# Substitutions in a minibinder against a DsbC/G domain protein

The target is a bacterial disulphide bond isomerase DsbC/G N-terminal domain-containing protein.

Target sequence: MTKKYLAMLVFVLLAGCSSAPSKEQVKESMKKLIPVDFQVVDVRAVSQVPGLVEVVIKAGNQPMVIYMDKKAKYVLSGSLMEVDTKKNLTRETVTKYQTK

Starting binder sequence: SEEEVAAQFSGETVRIAAEMMRLHRRAVDQGDEEALRQIAEIIESLTTKQAENVLEYFKSLVELSAKQQNSFKFFFFATLGKGLIDELKRRQ

Here is the predicted structure of the unmutated complex.
């Protein structure tokens, strides 16, 4: 009896939460702003900043990092830096996707 | 460089684009909503060939901005390019 309620509760919580939009949603939103061919390479929630989504696009062979909300309605360009370490997390992501 | 990109286009194309960028800078930096209307008026005033040439210029600047990993310039030029695409599409 009680295990059934716990399973239902966990399922409802997981089904009701999405921390990032799909690549398709991002593509459709970004097509309204970008006049050149591009790929959406990665979309992930930024766990350090609730509600912030990191998006990696490539125009040609060049990675670009942008930030969006969970519904892909707004775009923010800029750098995300960790204050205590002074790490530029945006630059680290760009480097990770840079082709050699 | 932006100068190297500009050198590959006609003076007319570069001059039209420069006016659009000047107005867009005012819109972005100062919240000048009239500048946005003036950009739309410029776009509507262009012949189809002029609009195509200016669009190719902004696309080249978008690509340059991507190589420079400069997201602000990327979207600054991208939105101007989309304005031209929308107008060209409307004319079809």
């Amino acid at each position: 009896m009680t295990k059934k309620y716990l399973a239902m509760l966990v399922f409802v919580l997981l089904a009701g939460c999405s921390s990032a939009p799909s690549k398709e949603q991002v593509k459709e939103s970004m097509k309204k702003l970008i006049p050149v061919d591009f790929q959406v390479v990665d979309v992930r929630a930024v766990s350090q900043v609730p509600g912030l989504v990191e998006v990696v696009i490539k125009a040609g062979n060049q990675p670009m990092v942008i930030y969006m909300d969970k519904k892909a309605k707004y775009v923010l360009s800029g750098s995300l830096m960790e204050v205590d370490t002074k790490k530029n997390l945006t630059r680290e992501t760009v480097t990770k996707y840079q082709t050699k | 460089s932006e100068e190297e990109v500009a050198a590959q286009f006609s003076g007319e194309t570069v001059r039209i684009a420069a006016e659009m960028m000047r107005l867009h800078r005012r819109a972005v930096d100062q919240g000048d909503e009239e500048a946005l209307r003036q950009i739309a008026e410029i776009i509507e005033s262009l012949t189809t060939k002029q609009a195509e040439n200016v669009l190719e210029y902004f696309k080249s600047l978008v690509e340059l901005s991507a190589k420079q990993q400069n997201s602000f310039k990327f979207f600054f030029f991208a939105t101007l390019g989309k304005g031209l695409i929308d107008e060209l599409k409307r004319r079809q």

All structures and outcomes here are computed predictions, and none has been measured in the laboratory.

## 1. Ala66 and Asn70

The binder's Ala66 rests against the target's Met64, which binder loop residue Asn70 only grazes. What would you anticipate from leucine in place of Ala66 and methionine in place of Asn70?

A decline in predicted binding, so the starting design remains the parent sequence, on which the next mutant is built. The complex cannot be modelled reliably, and neither substitution can be blamed alone.

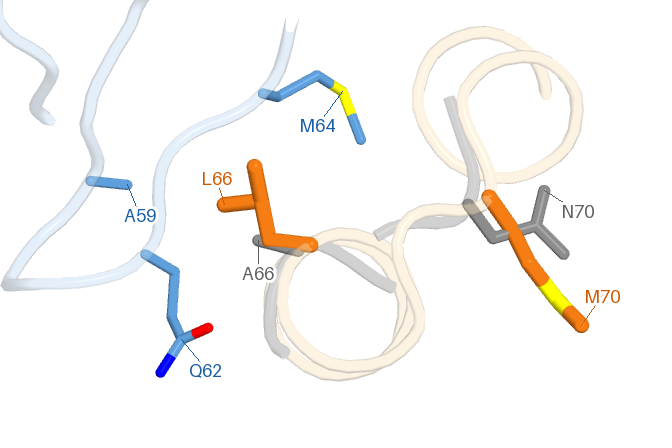
Leucine and methionine in place of binder Ala66 and Asn70, with old side chains gray, new ones orange, and target Ala59, Gln62 and Met64 blue. These views use one predicted model apiece and draw its polar contacts as dashes; only those that persist from model to model count as bonds in the text.

## 2. Phe74

Phe74, in the binder's fifth helix, lies against target Ile34, Ile57, Ala59 and Met64. Does isoleucine in its place give the target a stronger partner?

No, a far weaker one is predicted, and phenylalanine stays. No dependable bound structure emerges, but the shorter, branched isoleucine probably cannot cover this nonpolar patch as the ring does.

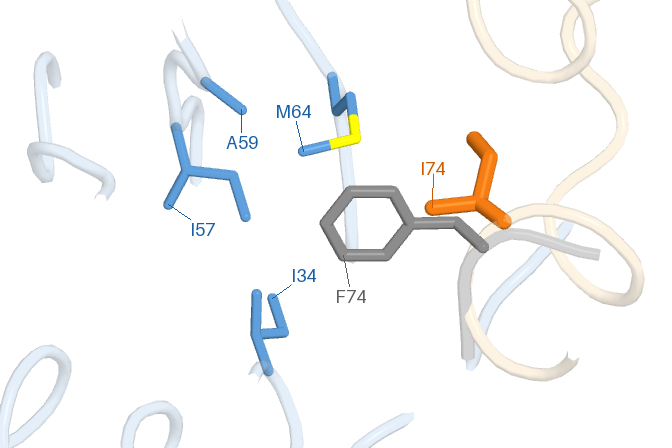
Isoleucine in place of binder Phe74, with target Ile34, Ile57, Ala59 and Met64.

## 3. Val62

Val62, in the binder's fourth helix, touches target Pro35 and Val36. With leucine in its place, does the binder bind more or less avidly?

Less avidly, the prediction suggests, so the parent sequence stands. The mutant's placement is uncertain. Since both residues are hydrophobic, the difficulty may be leucine's length or shape.

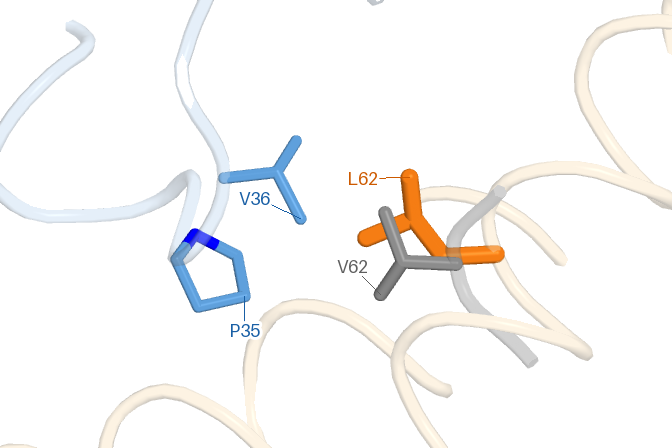
Leucine in place of binder Val62, with target Pro35 and Val36.

## 4. Ala78

Ala78, in the binder's fifth helix, meets Pro35 in a target loop. Does threonine in its place give better affinity than the parent sequence has?

No, much poorer predicted affinity, and the substitution is dropped. There is no trustworthy complex to inspect, though threonine's branched side chain may crowd the loop or sit badly in the helix.

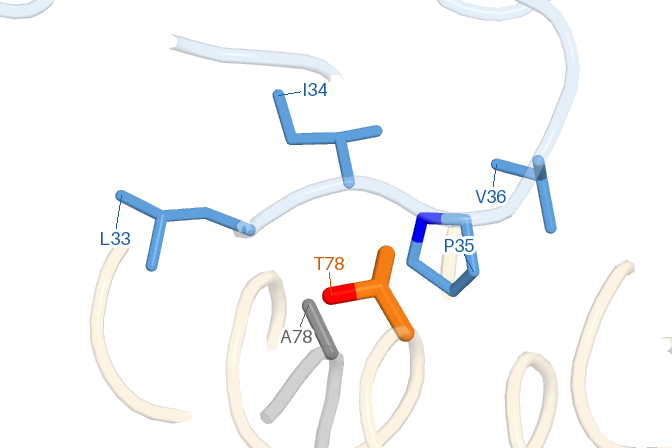
Threonine in place of binder Ala78, with target Leu33, Ile34, Pro35 and Val36.

## 5. Val62

How does threonine in place of the binder's Val62, which leans on target Pro35 and Val36, alter recognition?

Modelled recognition worsens, and valine is retained. Thr62 keeps Val36 but loses Pro35, while binder Lys59 picks up Pro35 and binder Glu63 settles against Val36. Threonine has nearly valine's shape, so its polar hydroxyl is the likely drawback on this nonpolar surface.

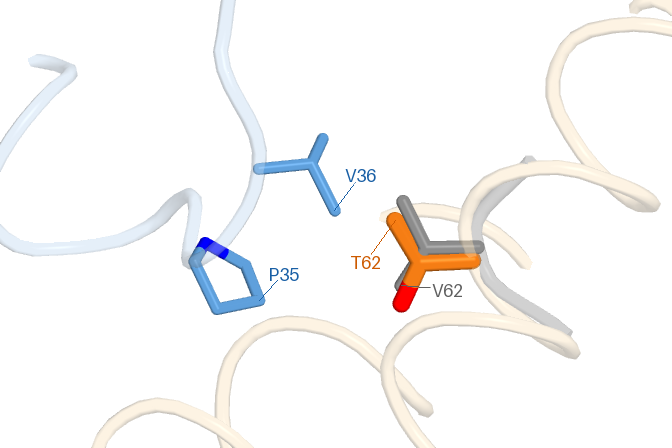
Threonine in place of binder Val62, with target Pro35 and Val36.

## 6. Gln69

The binder's loop residue Gln69 hydrogen-bonds to target Arg91 and Gln98 and touches Val94. How does tyrosine in its place compare with the parent sequence?

It is predicted to underperform and is set aside. Its contacts cannot be assigned with confidence, but a bulky ring is unlikely to reproduce the hydrogen bonds of a flexible amide.

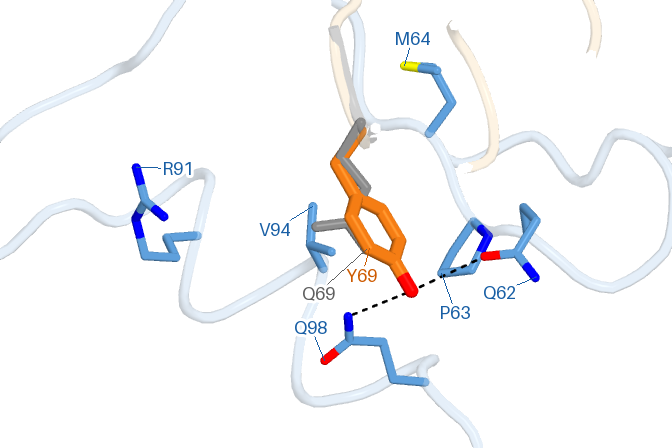
Tyrosine in place of binder Gln69, with target residues including Arg91, Val94 and Gln98.

## 7. Phe75

Phe75, in the binder's fifth helix, nestles among target Met30, Leu33, Ile34, Ile66 and Val75. What would you expect from alanine in its place?

A steep decline in computed binding, leaving the parent sequence unchanged. The mutant finds no convincing position on the target. A lone methyl group presumably leaves this hydrophobic pocket mostly empty.

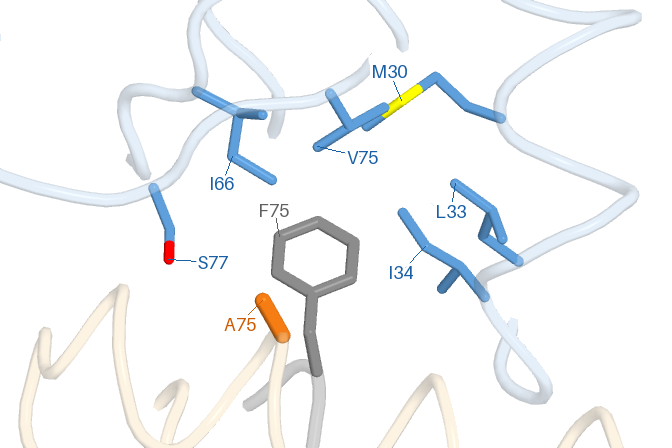
Alanine in place of binder Phe75, with target Met30, Leu33, Ile34, Ile66, Val75 and Ser77.

## 8. Phe74

Does tryptophan in place of the binder's Phe74, which covers target Ile34, Ile57, Ala59 and Met64, make a stronger partner?

No, a weaker one by prediction, and it is not kept. Trp74 retains Ile34, Ile57 and Met64, loses Ala59, and reaches target Met30 and Phe38. Binder Gln69 gains a hydrogen bond to the backbone of target Pro63, but binder Lys59 and Ala78 part from target Val36 and Pro35, respectively. The larger ring seems to shift the binder. With the isoleucine result, this suggests a site sized for phenylalanine.

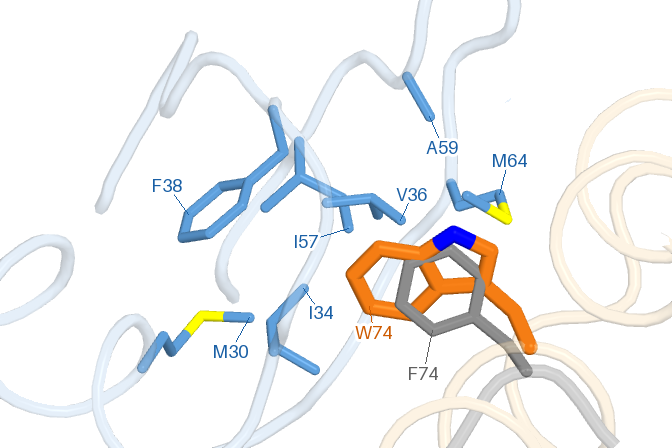
Tryptophan in place of binder Phe74, with target residues including Met30, Ile34, Phe38, Ile57 and Met64.

## 9. Ala78

With serine in place of the binder's Ala78, which touches target Pro35, does the binder bind more or less avidly?

Far more avidly, according to the prediction, and this mutant becomes the parent sequence. Ser78 touches Pro35 just as alanine does, so the contacts do not explain the gain. Perhaps a small hydroxyl suits the nearby loop backbone, while threonine's extra methyl group does not fit.

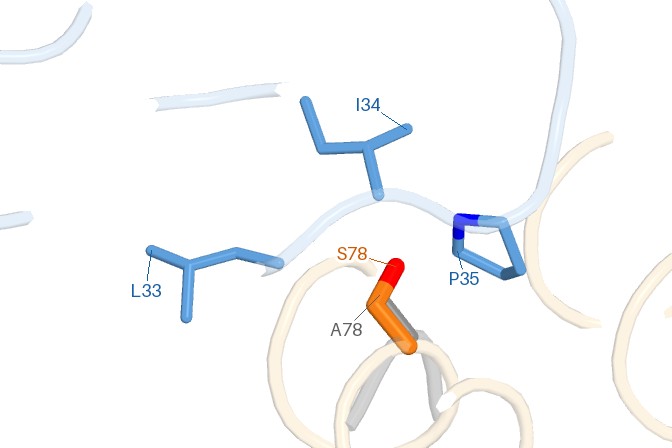
Serine in place of binder Ala78, with target Leu33, Ile34 and Pro35.

## 10. Glu63

Glu63, in the binder's fourth helix, only brushes target Val36. Does leucine in its place give better affinity than the parent sequence has?

Yes, better predicted affinity, and Leu63 is carried forward with Ser78. Leucine lies against target Val36 and Ala59, and binder Ala66, Gln69 and Ser71 gain contact with target Met64, Val94 and Ser77, respectively. A hydrocarbon side chain probably suits Val36 and Ala59 better than a charged one.

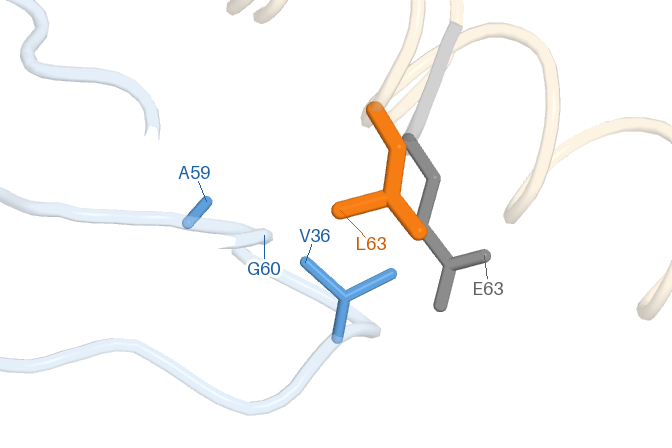
Leucine in place of binder Glu63, with target Val36, Ala59 and Gly60.

## 11. Val62 and Ala66

The binder's Val62 meets target Pro35 and Val36, and its Ala66 meets target Met64. How does it fare with phenylalanine in place of Val62 and leucine in place of Ala66?

It is expected to underperform the parent sequence, which stays. Phe62 adds target Ile34 and Leu66 adds target Gln62, while binder Ser71 hydrogen-bonds to target Ser77. However, binder Phe74 trades target Ala59 for Ile66, and binder Phe75 loses target Met30 and Leu33. The combined bulk may unseat these rings.

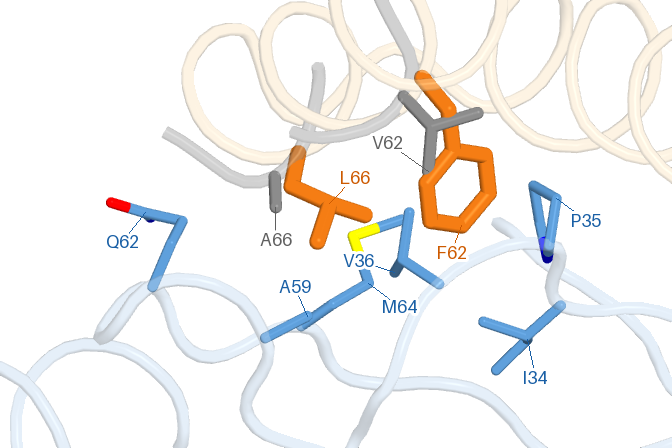
Phenylalanine and leucine in place of binder Val62 and Ala66, with target Ile34, Pro35, Val36, Ala59, Gln62 and Met64.

## 12. Lys82

Lys82, in the binder's fifth helix, hydrogen-bonds to the backbone of target Lys31 and runs along Lys32, Leu33 and Pro35. How does arginine in its place alter recognition?

Predicted recognition is essentially unchanged, and lysine stays. Arg82 hydrogen-bonds to the backbones of target Lys31 and Ile34 but gives up lysine's packing, so the gain and loss may cancel.

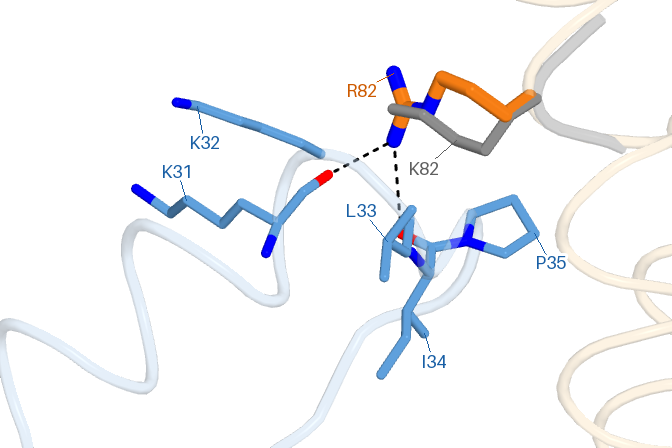
Arginine in place of binder Lys82, with target Lys31 through Pro35.

## 13. Val62 and Asn70

The binder's Val62 sits against target Pro35 and Val36, while its Asn70 hardly reaches target Met64. What would you anticipate from phenylalanine in place of Val62 and valine in place of Asn70?

A large decline in predicted binding, and neither is kept. The modelled arrangement is too uncertain to interpret. Phenylalanine may be too bulky, or valine may strain the binder's loop, but their effects cannot be separated.

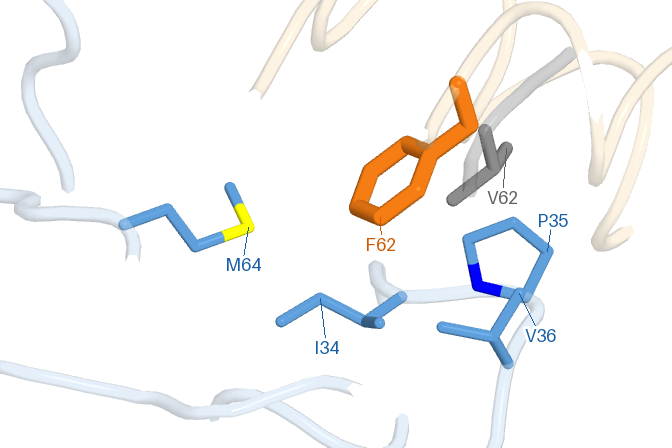
Phenylalanine in place of binder Val62, with target Ile34, Pro35, Val36 and Met64.

## 14. Gln69 and Phe75

The binder's Gln69 now touches only target Val94, and its Phe75 contacts target Met30, Leu33, Ile34, Ile66 and Val75. Do aspartate in place of Gln69 and tyrosine in place of Phe75 make a stronger partner?

No, a weaker one is computed, and the parent sequence holds. Asp69 forms a salt bridge with target Arg91, but Tyr75 keeps only Met30. Binder Ser71 loses target Ser77 and its hydrogen bond to the Gly78 backbone, and binder Phe74 loses target Ile57. The pocket may resist burying tyrosine's hydroxyl, though aspartate could also contribute.

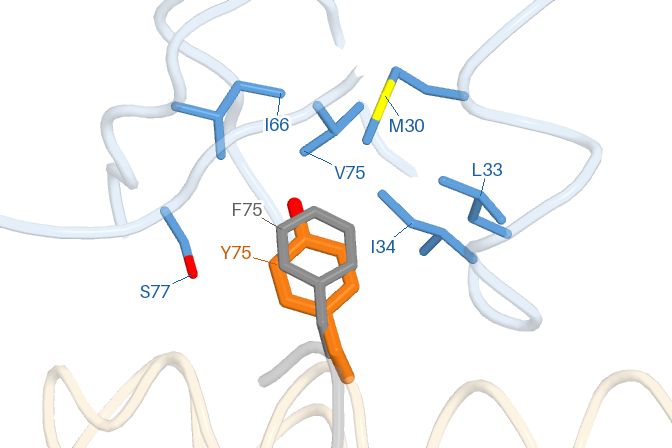
Tyrosine in place of binder Phe75, with target Met30, Leu33, Ile34, Ile66, Val75 and Ser77.

## 15. Ala66 and Lys82

The binder's Ala66 touches target Met64, and its Lys82 bonds to the target's Lys31 backbone while lying along Lys32, Leu33 and Pro35. With phenylalanine in place of Ala66 and tryptophan in place of Lys82, is binding more or less avid?

Much less avid, as modelled, so both are dropped. Phe66 spreads over target Ile57, Lys58, Ala59, Gln62 and Met64. Trp82 touches target Lys32, Leu33 and Ile34, and its backbone hydrogen bond goes to Leu33. Binder Lys59 gains target Pro35, but binder Leu63 and Phe74 lose target Ala59, and binder Phe75 loses target Leu33. The new rings appear to make their contacts at their neighbours' expense.

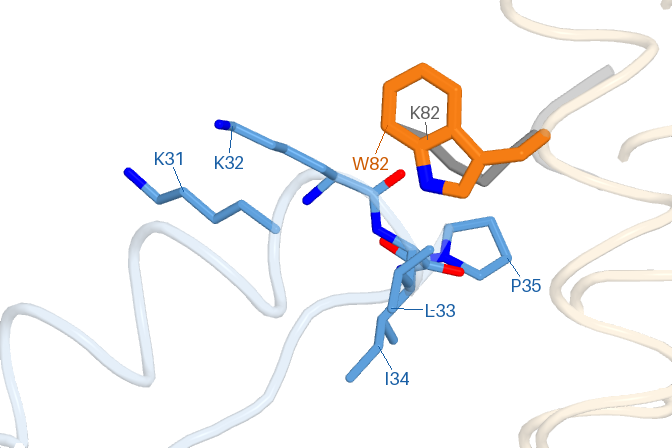
Tryptophan in place of binder Lys82, with target Lys31 through Pro35.

## 16. Phe75 and Ile85

The binder's Phe75 sits among target Met30, Leu33, Ile34, Ile66 and Val75, and its Ile85, further along the same helix, touches target Pro35. Do methionine in place of Phe75 and glutamine in place of Ile85 give better affinity?

Yes, better predicted affinity, and both enter the parent sequence. Met75 keeps Leu33, Ile34 and Ile66, while Gln85 touches Pro35 and hydrogen-bonds to its backbone. Binder Ala66 takes over target Gln62 from binder Lys67, binder Ser78 moves from target Pro35 to Ile34, and binder Lys82 loses Pro35. Flexible methionine may fill the pocket adequately while glutamine adds a polar anchor, but neither can be credited alone.

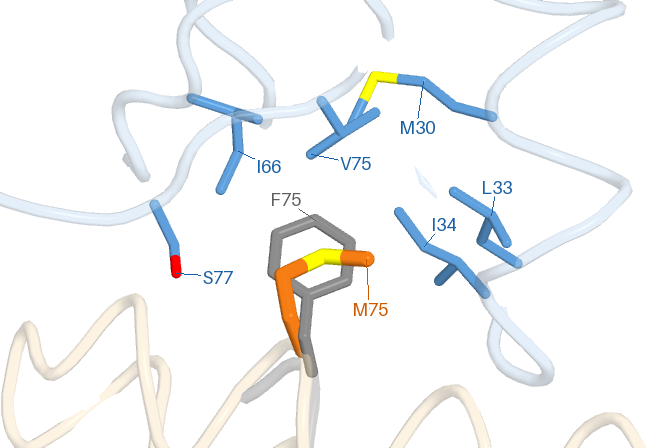
Methionine in place of binder Phe75, with target Met30, Leu33, Ile34, Ile66, Val75 and Ser77.

## What does this target want from a binder?

The best design overall is mutant 16, which carries Leu63, Met75, Ser78 and Gln85. It is predicted to bind far better than the start, with a confidently modelled interface.

Final binder sequence: SEEEVAAQFSGETVRIAAEMMRLHRRAVDQGDEEALRQIAEIIESLTTKQAENVLEYFKSLVLLSAKQQNSFKFMFFSTLGKGLQDELKRRQ

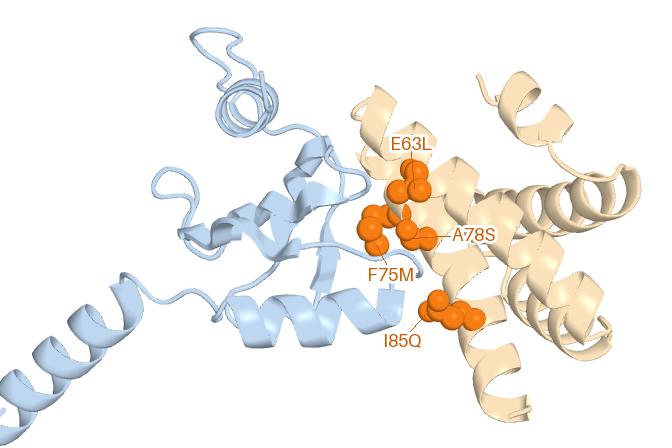
The final complex, with the target pale blue, the binder pale orange, and side chains that differ from the start as orange spheres.

The predictions favor a closely fitted hydrophobic centre. Binder Phe74 covers target Ile34, Ile57, Ala59 and Met64, and a sizeable nonpolar residue at binder position 75, methionine or phenylalanine, meets target Leu33, Ile34 and Ile66. Beside target Val36, they favor compact valine at binder position 62 and leucine over glutamate at 63.

Along the target's Lys31 to Pro35, they favor polar binder residues: small, unbranched serine at 78, lysine or arginine at 82 to hydrogen-bond to the backbone, and glutamine at 85, at least when paired with Met75.

They disfavor isoleucine or tryptophan at binder position 74, alanine at 75, threonine at 78, leucine or threonine at 62, and tyrosine at 69. Bulky residues at 66, phenylalanine at 62, tyrosine at 75 and tryptophan at 82 also look unpromising, although they appear only in double mutants. A larger side chain's extra contacts seem to be of little help when its neighbours lose theirs.